# Designing a nanobody against bat interleukin-3: what each mutation did

The target is interleukin-3 from a bat (Microchiroptera), a cytokine best known for supporting blood cell growth. The binder is a nanobody, numbered straight along the chain rather than by an antibody scheme. The structures and binding effects below are plausible, but all of them are computed and none was measured.

Target sequence: MSSLPVLHVLLLLLALHAPRAQGQPLRTQSTENYDNIIEEIMGILNESTVPPEQHTMDPNEIPVLMEGNLWLNLDAFLNATNNFKEKGMKIKANLEKFKQLLPTPTSEEKTIDINGWHDFQKKLTMYLARLKQSGWF

The site combines a short loop (His55 to Met57) with helical residues. Ile62, Pro63, Met66 and Met126 give it a greasy character, while Glu67 adds negative charge and Arg130 positive charge. Asn60 and Gln133 are polar.

Starting binder: QVQLVESGGGLVQAGGSLRLSCTASGRTSPIRFTAWFRQAPGKEREFLATVSVGGDIKYYMDSVKGRFTISRDKGKNTVYLQMDSLKPEDTAVYYCTATFSRDSNDSYWGQGTQVTVSS

Predicted structure:
Amino acid sequence: MSSLPVLHVLLLLLALHAPRAQGQPLRTQSTENYDNIIEEIMGILNESTVPPEQHTMDPNEIPVLMEGNLWLNLDAFLNATNNFKEKGMKIKANLEKFKQLLPTPTSEEKTIDINGWHDFQKKLTMYLARLKQSGWF
Amino acid sequence: QVQLVESGGGLVQAGGSLRLSCTASGRTSPIRFTAWFRQAPGKEREFLATVSVGGDIKYYMDSVKGRFTISRDKGKNTVYLQMDSLKPEDTAVYYCTATFSRDSNDSYWGQGTQVTVSS
């Protein structure tokens, strides 16, 4: 009785039964590994061999990104991928897999603006970190 | 009138630690969202870290991840930045920001606190 620690099994069961956002049905049968999808996106974002320019953020954008509607911000990132050619196409294919995971919005909310590749890279990295902490998967 | 006051800056040797605090006054509504920035001489203001209103969701820029810890005291409208393993490159004026609404342009800045890390 020692091949799988009871703590690890309990943590997995708790993660599977964690409360979800109001109004979302339990999604029990996804073949997607969302952590791997995020890792693939992060790999594409970090392919630059030139260090990215250091940029500040507008502090008014941080709450929209970190607490705003996940579906609406995802849609904004998806639209922005059209500006980044091959990297954009690869990221879009991976990001679209989250759209059916997230509840559709019930009202209009402010969404993020994205101004160029380095802004996209920074903001999407923050969004994905939030998404991993959200408990949706 | 809202005011943010940073404190806890000072002179410290490389490898040392400091804990910055940021307290909001002049408003009874809780801080909804907050972040820390810094500005070194001759450089643009740099975003460092943020924490959600519930304290559960945090984000750190790579330059400080693993060394800095953002936290908040829900009862006091106070936000902290614990800075460990400090390097001379961390020398800057450190600023906190706060917003009281997700969807407004009503972010506020403190006046800053100087952190100087000597080698």
């Amino acid at each position: 009785m020692s091949s799988l620690p009871v703590l690890h099994v309990l943590l997995l069961l708790l993660a599977l039964h964690a409360p979800r956002a109001q109004g979302q049905p339990l999604r029990t049968q996804s073949t997607e590994n969302y952590d791997n999808i995020i890792e693939e996106i992060m790999g594409i974002l970090n392919e630059s061999t030139v260090p990215p320019e250091q940029h500040t953020m507008d502090p008014n954008e941080i709450p929209v990104l970190m607490e705003g509607n996940l579906w609406l911000n995802l849609d904004a990132f998806l639209n922005a991928t059209n500006n980044f050619k091959e990297k954009g196409m690869k990221i879009k294919a991976n990001l679209e897999k989250f759209k059916q995971l997230l509840p559709t919005p019930t009202s209009e909310e402010k969404t993020i603006d994205i101004n160029g590749w380095h802004d996209f890279q920074k903001k999407l990295t923050m969004y994905l970190a939030r998404l991993k902490q959200s408990g949706w998967f | 009138q809202v005011q943010l006051v940073e404190s806890g800056g000072g002179l410290v040797q490389a490898g040392g630690s400091l804990r910055l605090s940021c307290t909001a006054s002049g408003r009874t509504s809780p801080i909804r969202f907050t972040a820390w920035f810094r500005q070194a001489p001759g450089k643009e203001r740099e975003f460092l870290a943020t924490v959600s209103v519930g304290g559960d969701i945090k984000y750190y820029m790579d330059s400080v991840k693993g060394r800095f810890t953002i936290s908040r005291d829900k009862g006091k409208n106070t936000v902290y930045l614990q800075m460990d393993s400090l390097k001379p490159e961390d020398t800057a004026v450190y600023y906190c920001t706060a917003t009281f609404s997700r969807d407004s342009n009503d972010s506020y800045w403190g006046q800053g606190t100087q952190v100087t890390v000597s080698s």

At the start, binder Phe33, Phe37, Phe47 and Tyr59 cover much of the greasy surface. Binder Arg32 pairs with target Glu67, and binder Ser107 hydrogen-bonds to target Asn60. Each mutant below was made from the best design so far and compared with it.

## Y59R, D103S and S107T

With Y59R, D103S and S107T together, this binder was predicted to bind the target far less strongly, so the starting design stayed the best so far. Tyr59 had lain against the target's Thr125, Met126 and Ala129, Ser107 had held Asn60 and touched Pro59, and Asp103 had only grazed Lys110. The mutant had no reliable modelled placement. A charged arginine probably suits that mostly nonpolar patch poorly, but the three mutations were not separated.

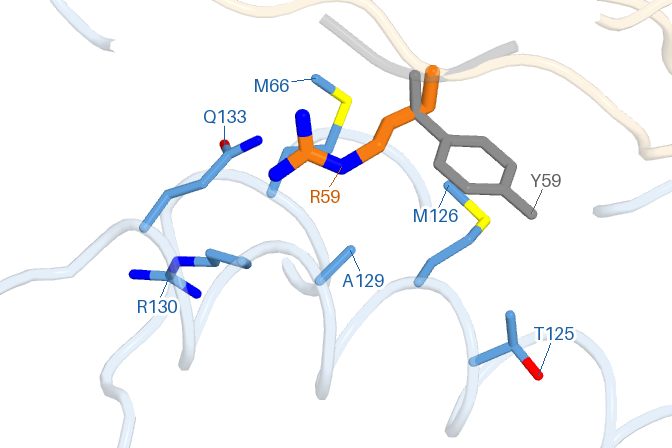
Y59R in close-up, with the old side chain gray, the new one orange and target residues Met66, Thr125, Met126, Ala129, Arg130 and Gln133 blue. The close-ups each come from a single predicted structure, whose polar contacts are dashed; the text follows the consensus of the predictions, so the two can differ.

## T99W

The T99W mutant showed essentially unchanged predicted binding, and it was not carried forward. Thr99 had touched only the target's Pro63. Trp99 reached Pro59, Ile62 and Pro63 and hydrogen-bonded to Asn60. Meanwhile, binder Phe37 lost Met57 and binder Thr97 lost Pro59. The new contacts may simply have been paid for by those losses.

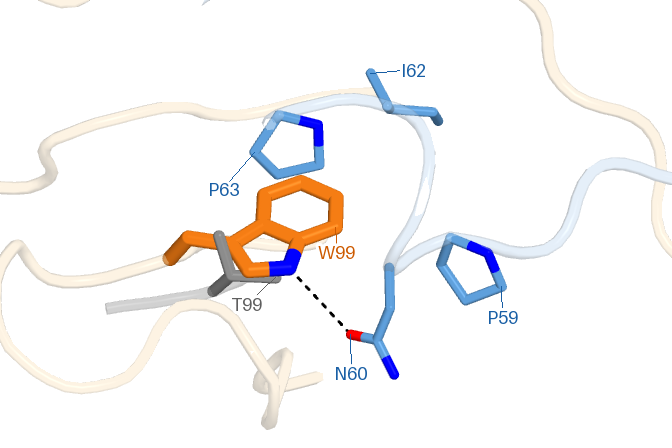
T99W in close-up, with target residues Pro59, Asn60, Ile62 and Pro63.

## S52T and S107F

The mutant with S52T and S107F was predicted likely to bind the target more avidly than the best design so far, and it took over that place. Thr52 settled against the target's Met66 and Glu67, where Ser52 had made only slight contact with Glu67. Phe107 gave up serine's hydrogen bonds to Asn60 but covered Pro59, Asn60 and Pro63. Added nonpolar surface may have outweighed the lost polar contacts, including the Arg32–Glu67 salt bridge. Which mutation helped more is unknown.

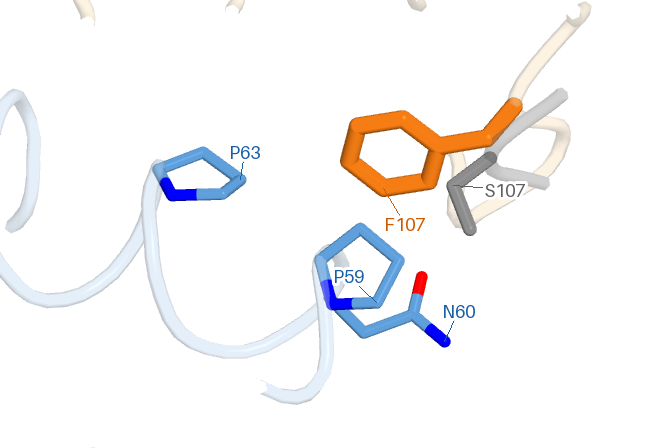
S107F in close-up, with target residues Pro59, Asn60 and Pro63.

## A35F and K58T

Here A35F and K58T were examined together. Predicted binding to the target was greatly diminished by the pair, and the best design so far was kept. Ala35 had sat at the edge of the interface, just reaching the target's Ile62, and Lys58 had hydrogen-bonded to Gln133 through its backbone. No dependable pose came out for the mutant. Phenylalanine's bulk at 35 may have been hard to fit, though K58T could share the blame.

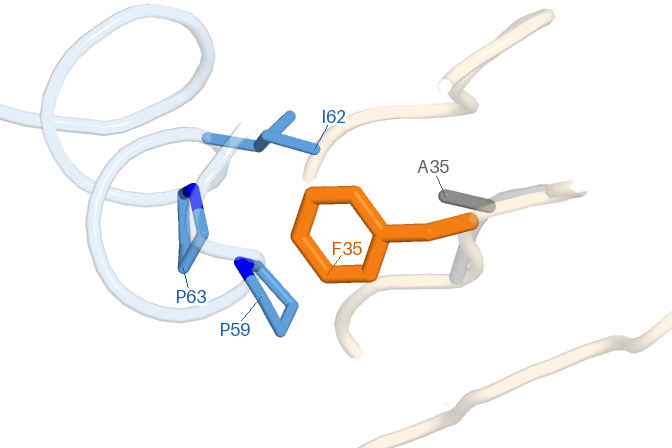
A35F in close-up, laid onto the earlier design's pose, with target residues Pro59, Ile62 and Pro63.

## F33W, A35N and R102K

The model suggested that F33W, A35N and R102K left affinity for the target much lower than before, so none was kept. Phe33 had rested on the target's Pro63, Ala35 had come near Ile62, and Arg102 had no lasting contact in this design. The mutant's placement was too uncertain to read new contacts from. A larger ring at 33 and a polar group at 35 are both plausible problems, but the trial cannot tell them apart.

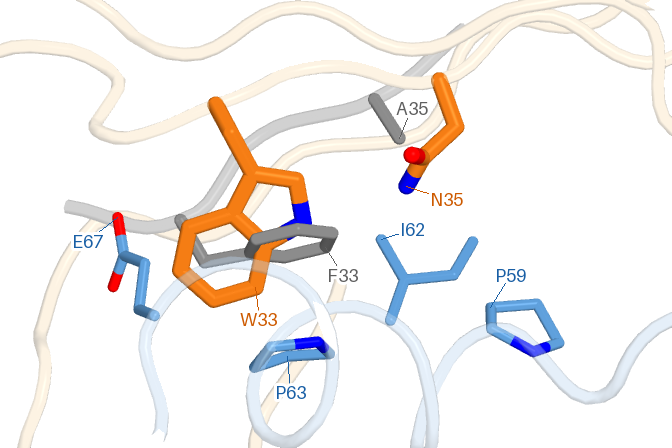
F33W and A35N in close-up, with target residues Pro59, Ile62, Pro63 and Glu67.

## F33L and T50D

With F33L and T50D, the binder was predicted to bind the target far less strongly, and the best design so far was unchanged. Phe33 had touched the target's Pro63, and Thr50 had lain against Ile62 and Met66. Again the model gave no trustworthy pose. Aspartate puts a negative charge where the neighbors are nonpolar, a likely handicap, although F33L was not tested apart from it.

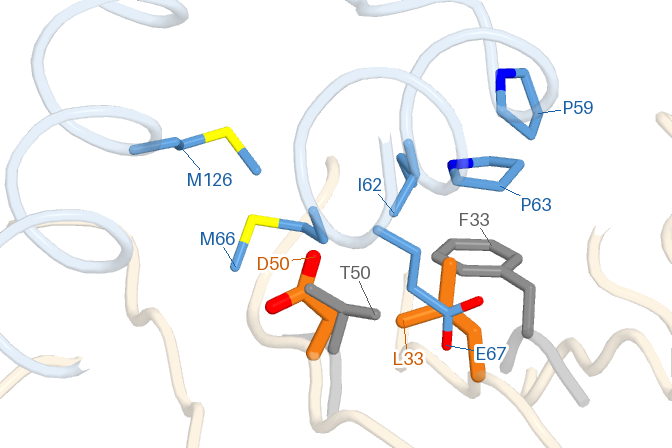
F33L and T50D in close-up, with target residues Pro59, Ile62, Pro63, Met66, Glu67 and Met126.

## I57F

The I57F mutant, a single change, showed much poorer predicted binding and was dropped. Ile57 had packed against the target's Arg130 and Gln133. Phe57 touched Met66, Ala129 and Gln133 instead, and the whole binder shifted. Binder Lys58 lost its backbone hydrogen bond to Gln133, and Tyr59 lost Met66. The larger aromatic side chain probably could not be accommodated without disturbing its neighbors.

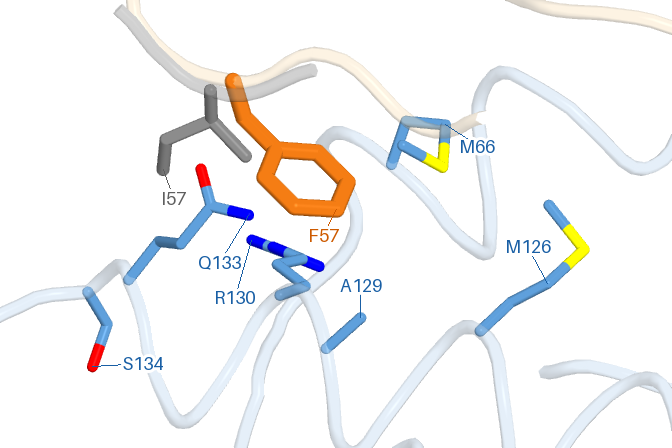
I57F in close-up, with target residues Met66, Met126, Ala129, Arg130, Gln133 and Ser134.

## N105Y

The N105Y mutant was predicted likely to bind the target far less avidly than the best design so far, which therefore stood. Asn105 had only a marginal contact with the target's Asn60, and so did Tyr105. This was another single mutation, so the predicted loss belongs to it, but the contacts do not explain it.

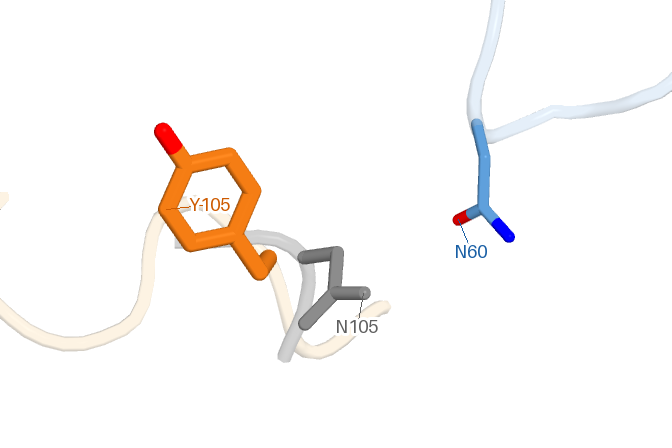
N105Y in close-up, with target residue Asn60.

## T52I and Y59G

Here T52I and Y59G were examined. Predicted binding to the target was greatly diminished by the combination, and neither was carried forward. Thr52 had lain against the target's Met66 and Glu67, and Tyr59 against Met66, Thr125, Met126 and Ala129. The mutant could not be placed with confidence. Glycine has no side chain to replace tyrosine's broad contact, which probably hurt, but T52I may have contributed.

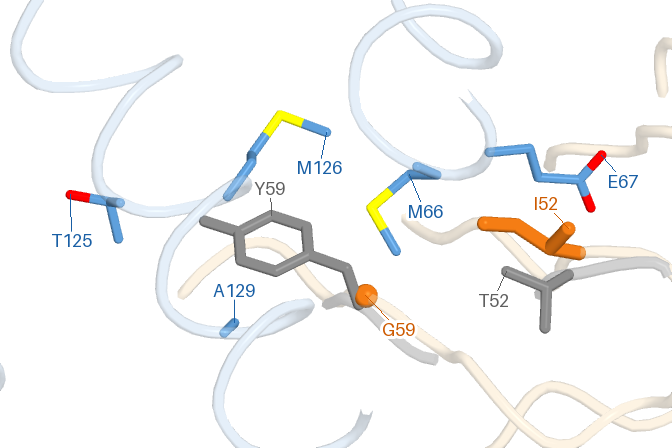
T52I and Y59G in close-up, laid onto the earlier design's pose, with target residues Met66, Glu67, Thr125, Met126 and Ala129.

## D56K

The model suggested that D56K left affinity for the target much lower than before, so Asp56 stayed. It had sat at the rim, just within reach of the target's Gln133, and Lys56 sat much the same way. The mutation reverses the charge, but the contacts do not show why that should matter so much.

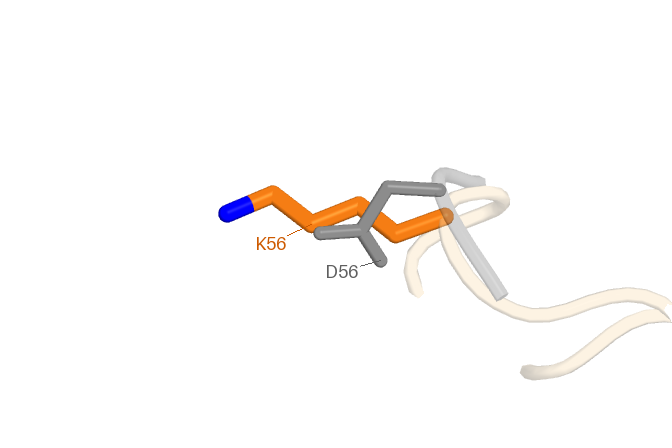
D56K in close-up, with no target residue near enough to be drawn.

## F33Y and I57N

With F33Y and I57N, the binder was predicted to bind the target far less strongly, and the best design so far held. Tyr33 kept the target's Pro63 and added contact and a hydrogen bond with Glu67. Asn57, however, only skimmed Met66, Arg130 and Gln133, where Ile57 had packed firmly on the last two. Binder Lys58 also lost its backbone hydrogen bond to Gln133. The weaker hold at 57 may have outweighed the gain at 33, though the pair was not split.

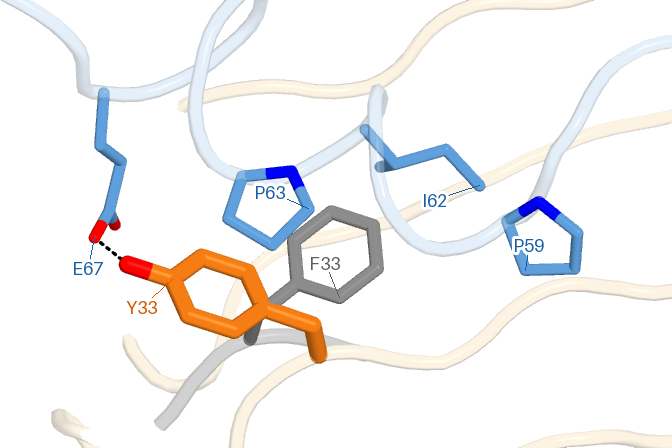
F33Y in close-up, with target residues Pro59, Ile62, Pro63 and Glu67.

## F33L and N105I

The mutant with F33L and N105I showed much poorer predicted binding and was set aside. Phe33 had touched the target's Pro63, and Asn105 had been at the margin near Asn60. With no convincing pose for the mutant, there are no new contacts to explain the result, and the two mutations cannot be told apart.

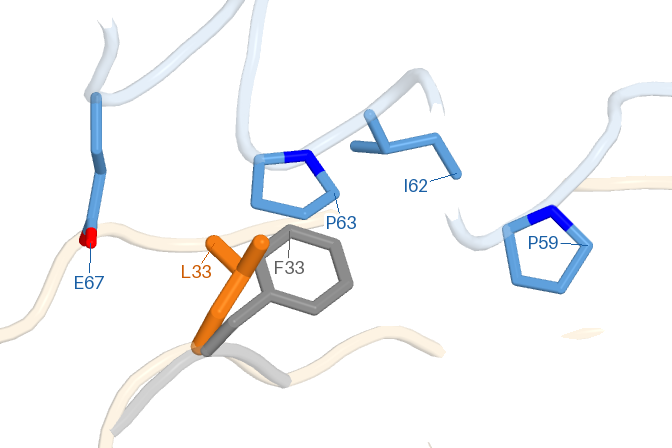
F33L in close-up, laid onto the earlier design's pose, with target residues Pro59, Ile62, Pro63 and Glu67.

## D56A, Y59R and F107P

The mutant with D56A, Y59R and F107P was predicted likely to bind the target far less avidly than the best design so far, which was retained. Tyr59 had covered the target's Met66, Thr125, Met126 and Ala129, Phe107 had covered Pro59, Asn60 and Pro63, and Asp56 had brushed Gln133. The model found no secure placement. Losing two broad aromatic contacts at once is a likely cause, with no way to rank the three mutations.

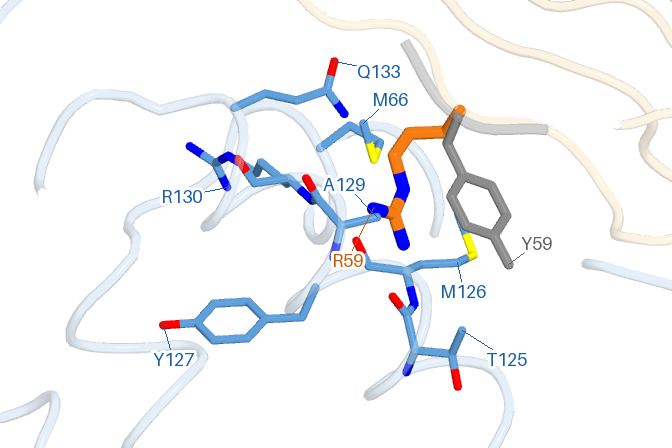
Y59R in close-up, laid onto the earlier design's pose, with target residues Met66, Thr125, Met126, Tyr127, Ala129, Arg130 and Gln133.

## G54S, K58N and F107A

Here G54S, K58N and F107A were examined. Predicted binding to the target was enhanced by the trio, which became the best design so far. Ala107 kept the target's Pro59 and regained a backbone hydrogen bond to Asn60, while giving up Phe107's contact with Pro63. Asn58 preserved the backbone hydrogen bond to Gln133, and residue 54 touched nothing before or after. The smaller side chain at 107 may have let the loop sit closer, since binder Asp106 also gained a backbone hydrogen bond to Asn60. No single mutation can claim the credit.

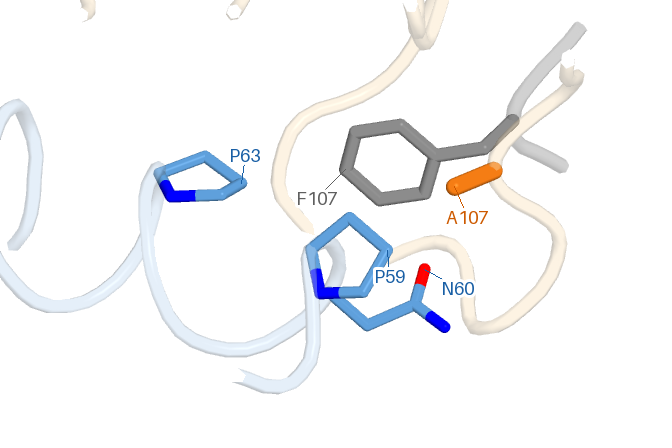
F107A in close-up, with target residues Pro59, Asn60 and Pro63.

## F33V

The model suggested that F33V, on its own, left affinity for the target higher than before, and it was carried forward. Phe33 had touched the target's Ile62 and Pro63; Val33 touched Pro63 and Glu67. Binder Arg32 gained packing on Glu67 and Asn105 gained Pro63, while Arg102 lost its contacts with Glu67 and Glu109. The smaller side chain may have made room for these neighbors.

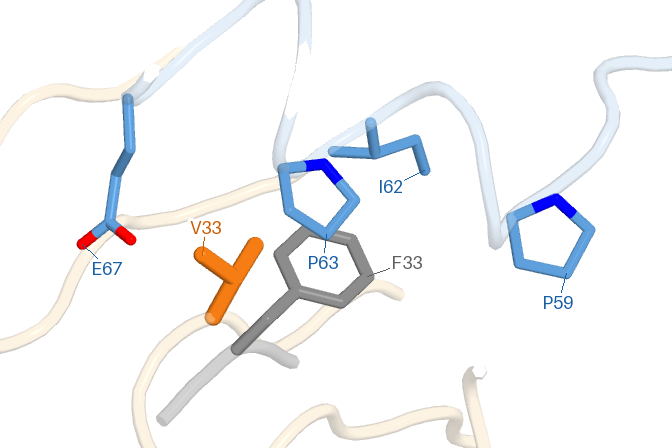
F33V in close-up, with target residues Pro59, Ile62, Pro63 and Glu67.

## The final design

The F33V mutant is the overall best. It differs from the start by F33V, S52T, G54S, K58N and S107A, and its predicted binding is far better.

Final binder: QVQLVESGGGLVQAGGSLRLSCTASGRTSPIRVTAWFRQAPGKEREFLATVTVSGDINYYMDSVKGRFTISRDKGKNTVYLQMDSLKPEDTAVYYCTATFSRDSNDAYWGQGTQVTVSS

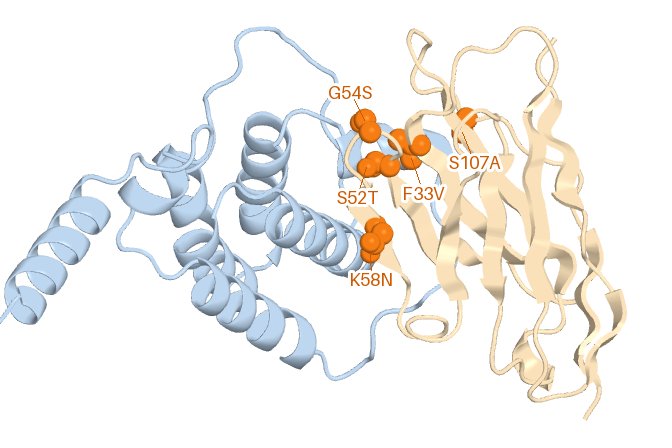
The whole final complex, with the target pale blue, the binder pale orange and the side chains that differ from the start as orange spheres.

## What this target wants from a binder

The predictions favor nonpolar cover over the target's Met57, Pro59, Ile62 and Met126, supplied by binder Phe37 and Phe47, which were never mutated. Tyr59 looks worth keeping for Thr125, Met126 and Ala129: arginine and glycine there both appeared in failed mutants, though always with other mutations.

Position 57 favors isoleucine against Arg130 and Gln133. Phenylalanine failed alone, and asparagine failed alongside F33Y. Position 33 favors a compact valine, with Arg32 beside it to pair with Glu67. Leucine, tyrosine and tryptophan at 33 were tried only in combinations, so they are not ruled out.

At 107, both phenylalanine and alanine came with predicted gains, so contact with Pro59 seems to matter more than size. At 52, threonine arrived with a gain, and at 58 asparagine kept the backbone hydrogen bond to Gln133.

The predictions advise against N105Y and D56K, even though the contacts do not say why. More contact is not automatically better either: T99W added plenty and gained nothing.